# Antibody Fv designs against a DUF1659 domain-containing protein

The target was a DUF1659 domain-containing protein from Lactobacillaceae, and the sequence used may represent one domain of it. The site comprised a largely hydrophobic helical face, neighbouring strand and loop residues, and a few charged side chains. All structures and binding changes were computed from modelled interfaces, and none was measured.

Target sequence: MKKTWIKANATYTMVGAGHEKGLRRNFTNVVEDVSDEQLTKFGAVLADLSGDSFEKVVVNNATIIAE

Starting Fv: VH: QVQLLESGGGLVQPGGSLRLSCAASGFTFDDFYMSWVRQAPGKGLEWVSGILVFLNLIYYADSVKGRFTISRDNSKNTLYLQMNSLRAEDTAVYYCARSDLTEGLALLLVYWGQGTLVTVSS VL: QSVLTQPPSASGTPGQRVTISCSGSSSNIDNHYISWYQQLPGTAPKLLIYKDNKRPSGVPDRFSGSKSGTSASLAISGLQSEDEADYYCSALYIYSLKTVFGGGTKLTVL

Folding the sequences together gives this model.
Amino acid sequence: MKKTWIKANATYTMVGAGHEKGLRRNFTNVVEDVSDEQLTKFGAVLADLSGDSFEKVVVNNATIIAE
Amino acid sequence: QVQLLESGGGLVQPGGSLRLSCAASGFTFDDFYMSWVRQAPGKGLEWVSGILVFLNLIYYADSVKGRFTISRDNSKNTLYLQMNSLRAEDTAVYYCARSDLTEGLALLLVYWGQGTLVTVSS
Amino acid sequence: QSVLTQPPSASGTPGQRVTISCSGSSSNIDNHYISWYQQLPGTAPKLLIYKDNKRPSGVPDRFSGSKSGTSASLAISGLQSEDEADYYCSALYIYSLKTVFGGGTKLTVL
Repeated sequence: MKKTWIKANATYTMVGAGHEKGLRRNFTNVVEDVSDEQLTKFGAVLADLSGDSFEKVVVNNATIIAE
Repeated sequence: QVQLLESGGGLVQPGGSLRLSCAASGFTFDDFYMSWVRQAPGKGLEWVSGILVFLNLIYYADSVKGRFTISRDNSKNTLYLQMNSLRAEDTAVYYCARSDLTEGLALLLVYWGQGTLVTVSS
Repeated sequence: QSVLTQPPSASGTPGQRVTISCSGSSSNIDNHYISWYQQLPGTAPKLLIYKDNKRPSGVPDRFSGSKSGTSASLAISGLQSEDEADYYCSALYIYSLKTVFGGGTKLTVL
């Protein structure tokens, strides 16, 4: 069995005027070993520069398991 | 104090390759957004590529996509730009730039190096 | 795709107020923070204005920025000879991490 990580993305949900139920923003090619602290720091950056509030981030990883 | 020092510029033939380096000092490298910006002689500024180092989020201008590769070596506190398949229109001074962590500046180009000249000519 | 349009040149005499415009669209100016950069002859650019109208530490208050609709402006009051430089407006597309520069305005102090 060979396990190979392929990619990750991070989807941020931002809340603010005009999107009170949330607006999703996807970032591709995120590093395999990204920390919760790094993800939260970028959420704070997005909030500051957009004027929105950072609600959550979802990280999706893709891994191949093959023989 | 924050310092950025570009190197690796020079004269290269069309179709050639060159690697630029940006040596950084005075800060923790992995906490920042960094970018390459170029300026052809007598022309305006053109953003080339950027990297959010701690997430490895990398983007390129359409004019260089597929030919240029931004990368870094955090242990050497150095940003790189590998330039392949060079064309005459790539002739420019290439600047390395870094954001600041201060509120409102996190993705803006606050600190700039002196630039390194790349000339693509037969 | 977006283009930020600036006049290629502007001029003034010492003590005057000069305004440099930056025109675009709702996709680049109205919906994005605008910054301004100064480039003195033979030097690297310097950030003058961020978040449309804020000044970094060390930038004199005679530099001011504004934005209305699809247009942004840099104003320089009390014009001085050392203000002779190229000025660039810029938009940061934070969700694609791309920066766009205007074509630049060469300011001459007469």

Binder residues carry the prefix H: (heavy chain) or L: (light chain), and unprefixed residues belong to the target. Numbering is sequential along each chain and follows no antibody scheme. Each design was made from, and compared with, the best design so far, termed the baseline.

## The light-chain loops and their neighbours

Design 1 combined L:Y33F in CDR-L1 with L:I94F and L:L97K in CDR-L3. L:Y33 had packed against L49 and L:I94 against L49 and S50, while L:L97 had no stable contact. The mutations seemed to diminish predicted affinity. L:F94 reached F27, F42, L46 and L49, but L:F33 only grazed the target and L:K51 lost its hydrogen bond to the D48 backbone. These losses may have outweighed the wider packing.

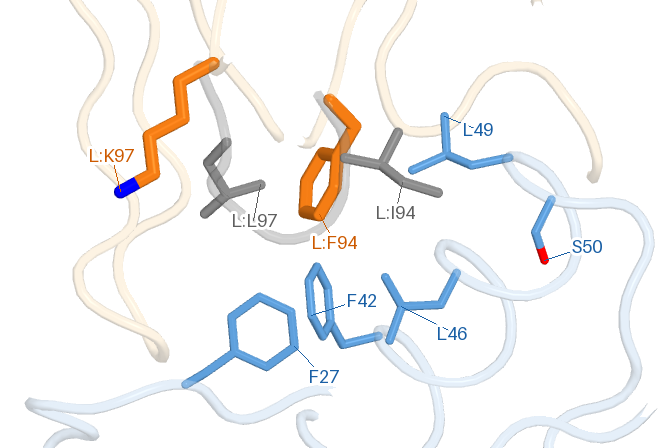
L:I94F and L:L97K near F27, F42, L46 and L49, with old side chains gray, new ones orange and target residues blue. Each close-up shows one of several predicted models, with close polar atoms joined by dashes; the text follows the consensus of the predictions, so the two can differ.

Design 2 paired L:Y95F with L:L97G. The tyrosine had lain against M14, R25, F27 and L46, and the leucine had been unengaged. The variant behaved in the model much like the baseline, which was retained. L:F95 kept all these contacts except F27, suggesting that the hydroxyl contributed little.

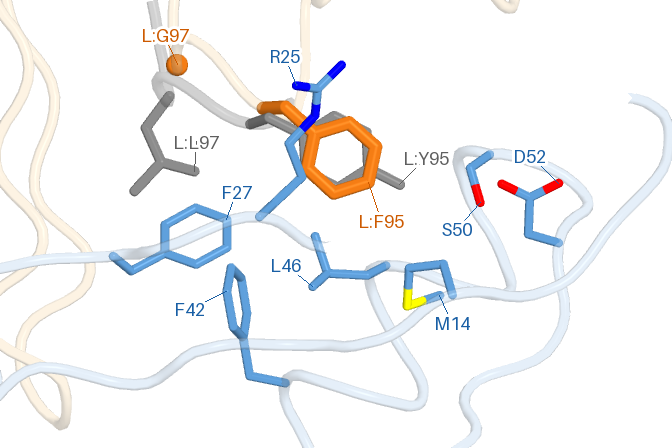
L:Y95F and L:L97G near M14, R25, F27 and L46.

Design 3 introduced H:D31Q, L:I94M and L:Y95Q. H:D31 in CDR-H1 had formed a salt bridge with K41, and the light-chain pair had covered the surface from R25 to S50. The combination weakened the predicted interaction. L:M94 gained a backbone hydrogen bond to R25, but the salt bridge disappeared and L:Q95 only brushed R24 and R25. The glutamines apparently offered little in exchange, although no mutation was isolated.

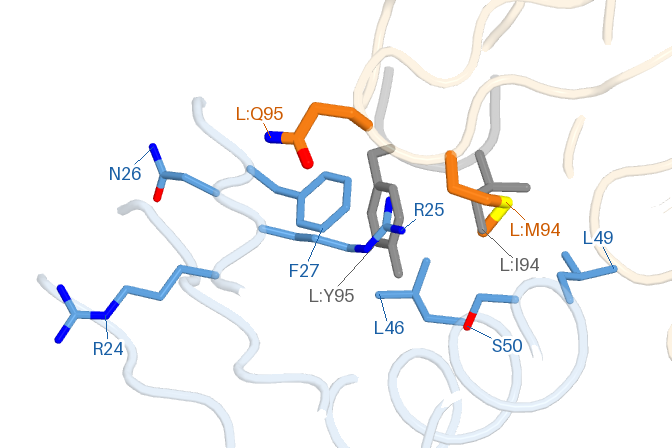
L:I94M and L:Y95Q near R25, F27, L46 and L49.

Design 4 carried H:A106I in CDR-H3 and L:L92I. The alanine had packed on V45, and the leucine had just reached L49. The variant was predicted to lose affinity. The isoleucines packed on V45 and L49, respectively, but L:Y33 moved from L49 to D48 and L:K51 lost its bond to the D48 backbone. The β-branched side chains may have displaced their neighbours.

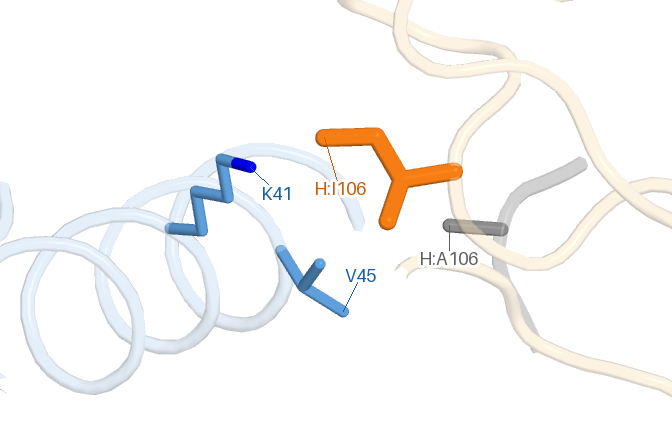
H:A106I beside K41 and V45.

## CDR-H2, CDR-H3 and the helical face

Design 5 combined H:L52M, H:L57Y and H:G104P. Both CDR-H2 leucines had contacted F42, H:L57 had also touched F27, and the glycine backbone had hydrogen-bonded to D48. Modelled affinity appeared to fall. H:M52 stayed on F42, H:Y57 kept only F27, and H:P104 lost contact. Reduced coverage of F42, or a CDR-H3 constrained by proline, could have been responsible.

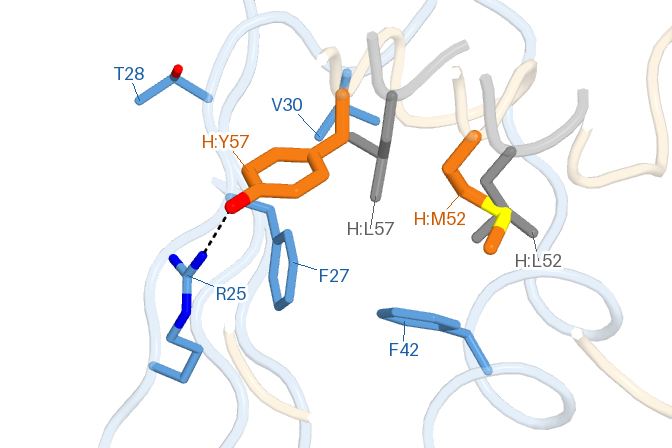
H:L57Y and H:L52M near F27, V30 and F42.

Design 6 comprised H:L107E, L:Y33Q and L:L92I. All three original residues had bordered L49, and H:L107 had also packed on V45. The variant behaved as a compromised binder in the calculation. Its placement was too uncertain to assign contacts, but a carboxylate and an amide would plausibly suit this nonpolar patch poorly.

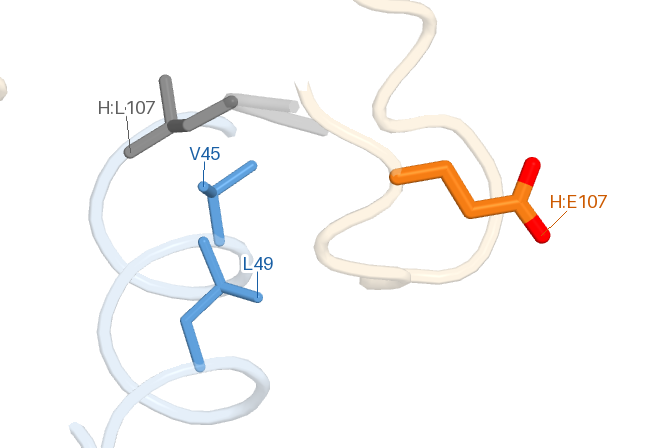
H:L107E beside V45 and L49, with the variant superimposed on the earlier design's pose.

Design 7 introduced H:D31E, H:L52E and H:G104H at residues that had engaged K41, F42 and D48, respectively. The predicted interaction was essentially unchanged, and the baseline stood. H:E31 lost the salt bridge, H:E52 still packed on F42, and H:H104 preserved the backbone bond to D48. The K41 pairing therefore looked dispensable in this context.

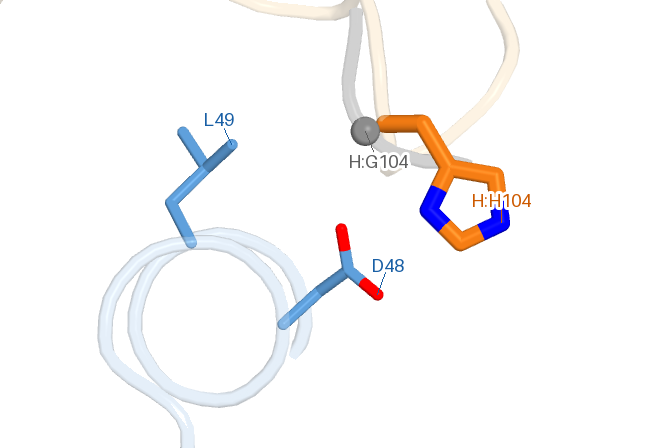
H:G104H beside D48 and L49.

Design 8 paired H:Y59A with H:G104R. The tyrosine had grazed F27, and the glycine had supplied the backbone bond to D48. The variant was expected to keep roughly the baseline's affinity and was not adopted. H:A59 had no stable contact, and H:R104 lay only marginally against D48, forming no salt bridge. Neither original contact appeared essential.

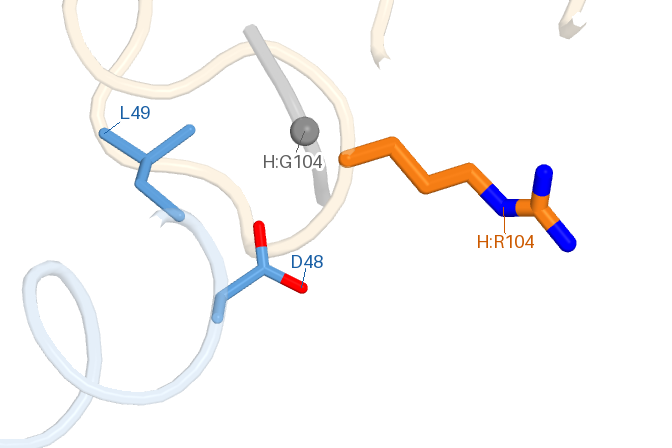
H:G104R beside D48 and L49.

Design 9 combined H:Y59R with H:L105K, replacing the tyrosine at the edge of F27 and a leucine with no persistent contact. The pair seemed to enhance predicted affinity and became the baseline. H:R59 still only grazed F27 and H:K105 remained unengaged, but L:L97 now packed on F27 and F42. The benefit may have been indirect, since the mutated residues' own contacts did not explain it.

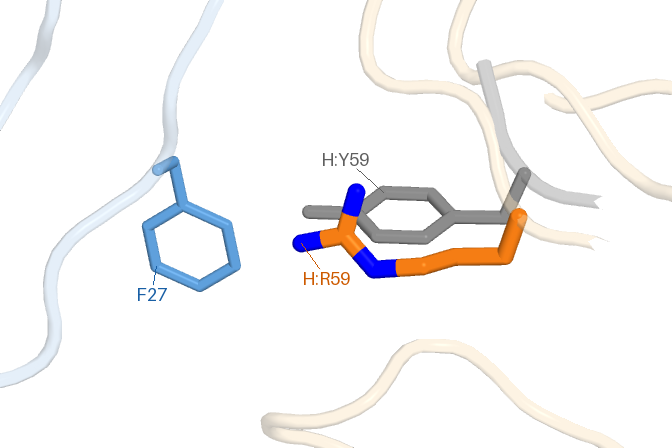
H:Y59R beside F27.

## The charged rim and adjoining loops

Design 10 added H:D31N and L:Y95D. In the new baseline, H:D31 only skimmed K41, while L:Y95 packed on M14, R25 and L46. The variant behaved as a roughly equivalent binder in the model and was not carried forward. H:N31 remained marginal, L:D95 formed a salt bridge with R25, and the backbones of H:K105 and H:A106 bonded to D48. These polar contacts may have offset the lost aromatic packing.

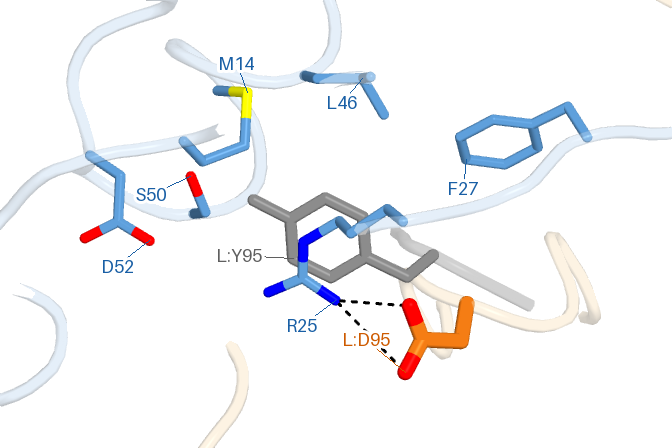
L:Y95D near M14, R25, F27 and L46.

Design 11 carried H:L57M, H:T102Q and H:L109P. Only H:L57 had made stable contacts, with F27 and F42. The mutations weakened the computed interaction. H:M57 kept both partners and the other two positions stayed unengaged, but H:N56 lost its packing on V31 and L:L97 left F42. Proline may have altered the CDR-H3 conformation, although the contacts did not identify a cause.

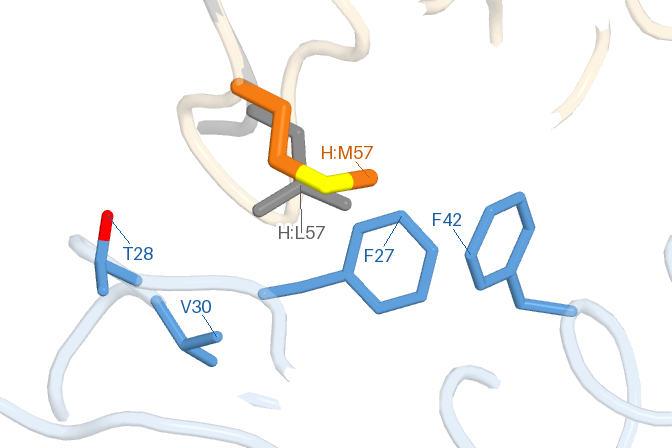
H:L57M near F27, V30 and F42.

Design 12 combined H:L55N, H:L57Y and L:K51R. The leucines had covered V34, F42 and F27 between them, and the CDR-L2 lysine had paired with D48. The variant was predicted to lose a great deal of affinity. No reliable binding orientation emerged. Because arginine retains the positive charge, the loss of aliphatic packing in CDR-H2 was a plausible, unconfirmed explanation.

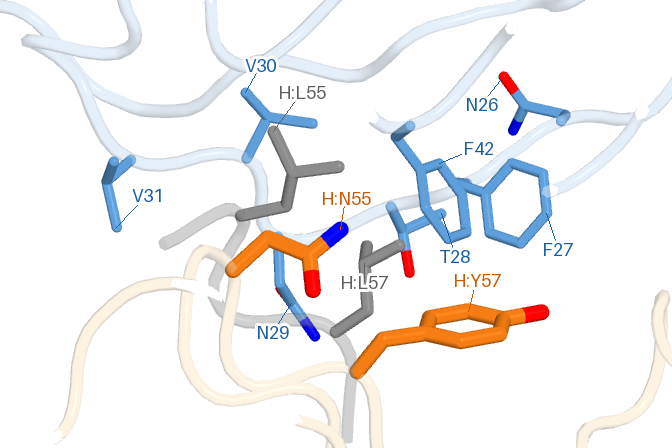
H:L55N and H:L57Y near F27, V30, V31 and F42.

Design 13 paired H:D31N with L:L92E, at residues that had lightly touched K41 and L49, respectively. Predicted affinity appeared to decline. H:N31 remained at the edge of K41, L:E92 made no lasting contact, and L:L97 lost F42. As H:D31N had been tolerated in design 10, the added charge near hydrophobic L49 was the likelier cause.

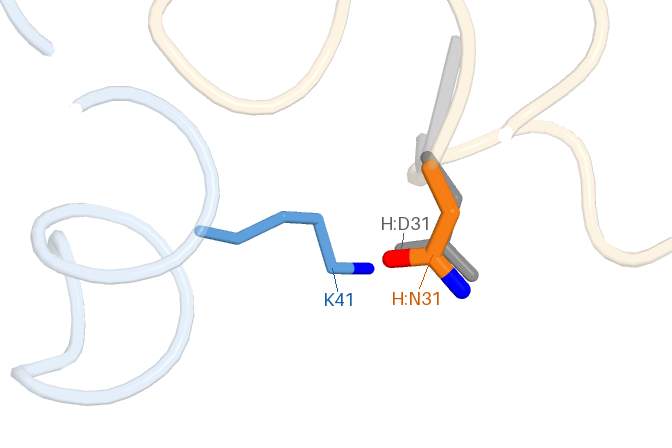
H:D31N beside K41.

Design 14 introduced H:N56S and L:K51E. The asparagine had bonded to the N29 backbone and packed on V31, and the lysine had formed the D48 salt bridge. The variant behaved as a severely compromised binder in the model. H:S56 made only glancing contacts, L:E51 placed a negative charge close to D48, and packing on V45 and F42 thinned. Repulsion probably contributed, alongside the lost hydrogen bond.

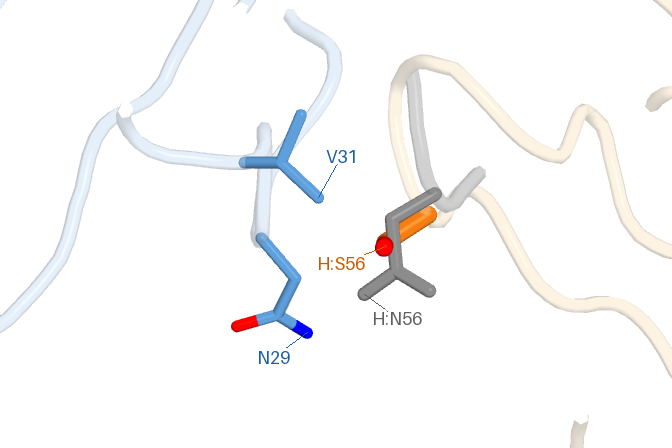
H:N56S beside N29 and V31.

## The surface around F42

Design 15 comprised H:D31T, H:E103R and L:L97S. The acidic residues had grazed K41 and D48, respectively, while L:L97 had packed on F27 and F42. The combination greatly weakened the predicted interaction. H:T31 lost contact, H:R103 formed no salt bridge with D48, L:S97 scarcely reached F27, and H:L57 left F42. Serine was probably too small and polar to cover the two rings.

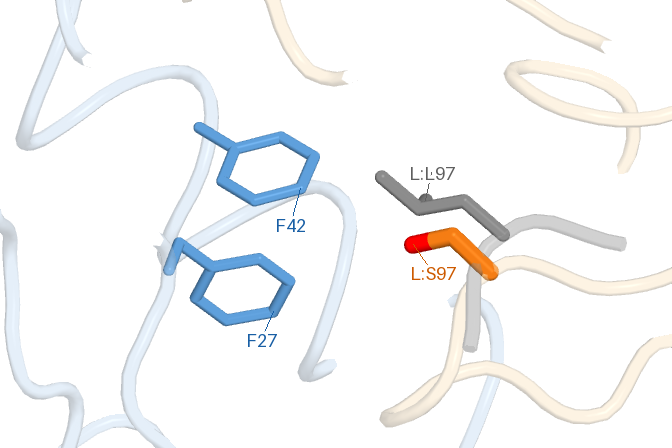
L:L97S beside F27 and F42.

Design 16 paired H:L107Y with L:L97S, replacing the leucines on V45 and L49 and on F27 and F42, respectively. The variant was expected to lose much of its affinity. H:Y107 exchanged V45 for F42, L:S97 disengaged, and H:L57 again left F42. The shared mutation suggested that L:L97 mattered once it engaged the target, as it had not when glycine was tolerated in design 2. Serine was never tested alone, however.

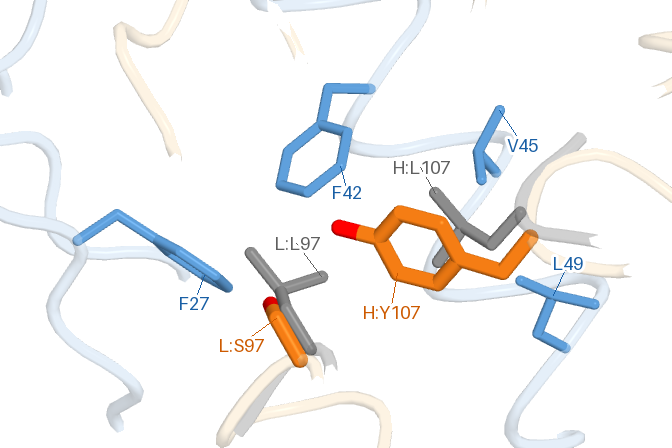
H:L107Y and L:L97S near F27, F42, V45 and L49.

Design 17 combined H:L55F, H:L108A and L:Y95D. H:L55 had packed on V34 and F42, H:L108 had been unengaged, and L:Y95 had covered M14, R25 and L46. The mutations seemed to enhance predicted affinity and were carried forward. H:F55 extended its packing to Q38 and L39, L:D95 paired with R25, and H:F54 and H:L101 gained V45. The backbone bond to D48 passed from H:G104 to H:A106. Since L:Y95D had brought no net gain in design 10, the larger ring was a likely contributor, though H:L108A could not be excluded.

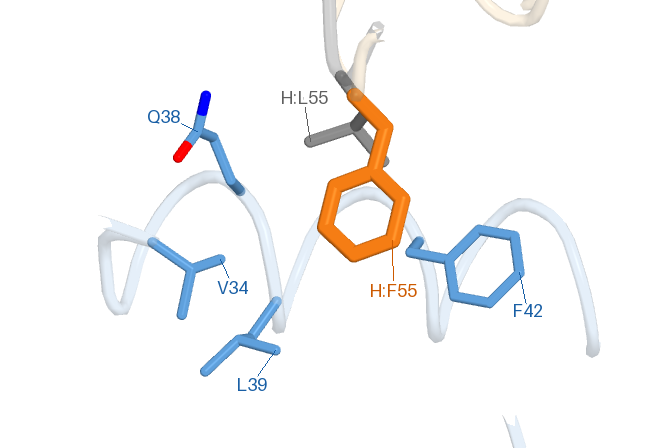
H:L55F near V34, Q38, L39 and F42, with the old binder superimposed on the new pose.

## The resulting interface

Design 17 was the best overall, carrying H:L55F, H:Y59R, H:L105K, H:L108A and L:Y95D. Its predicted binding was far better than that of the starting Fv, and its interface was modelled with moderate confidence.

Final Fv: VH: QVQLLESGGGLVQPGGSLRLSCAASGFTFDDFYMSWVRQAPGKGLEWVSGILVFFNLIRYADSVKGRFTISRDNSKNTLYLQMNSLRAEDTAVYYCARSDLTEGKALALVYWGQGTLVTVSS VL: QSVLTQPPSASGTPGQRVTISCSGSSSNIDNHYISWYQQLPGTAPKLLIYKDNKRPSGVPDRFSGSKSGTSASLAISGLQSEDEADYYCSALYIDSLKTVFGGGTKLTVL

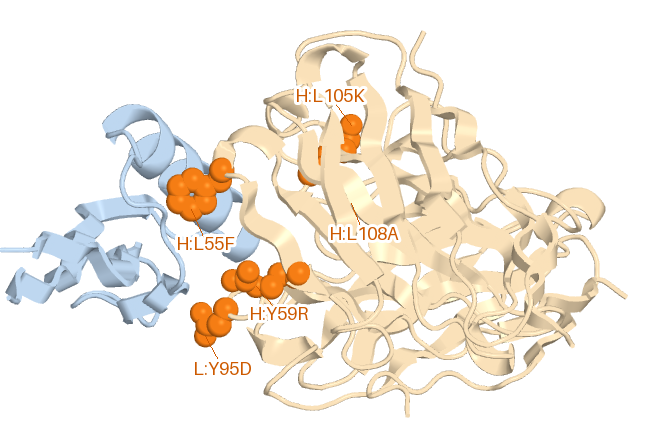
The final complex, with the target pale blue, the binder pale orange and side chains that differ from the start as orange spheres.

The predictions favored broad hydrophobic coverage of F42, V45 and L49. Aromatic H:F54 and H:F55 lay along the helix, while H:L52, H:L57 and L:L97 surrounded F42, the last also reaching F27. H:L101 and H:L107 covered V45, and H:A106, H:L107, L:Y33, L:L92 and L:I94 enclosed L49. At the rim, the models favored a positive side chain at L:51 opposite D48 and accepted either aspartate or an aromatic ring at L:95 beside R25. The salt bridge from H:D31 to K41 appeared optional.

Although the mutations were always tested in groups, the predictions argued against a negative charge at L:51 and against polar replacements at H:55, H:107, L:92 or an engaged L:97. Designs with proline in CDR-H3 or tyrosine at H:57 or H:107 were also disfavored, so added bulk appeared useful only where it preserved the neighbouring contacts.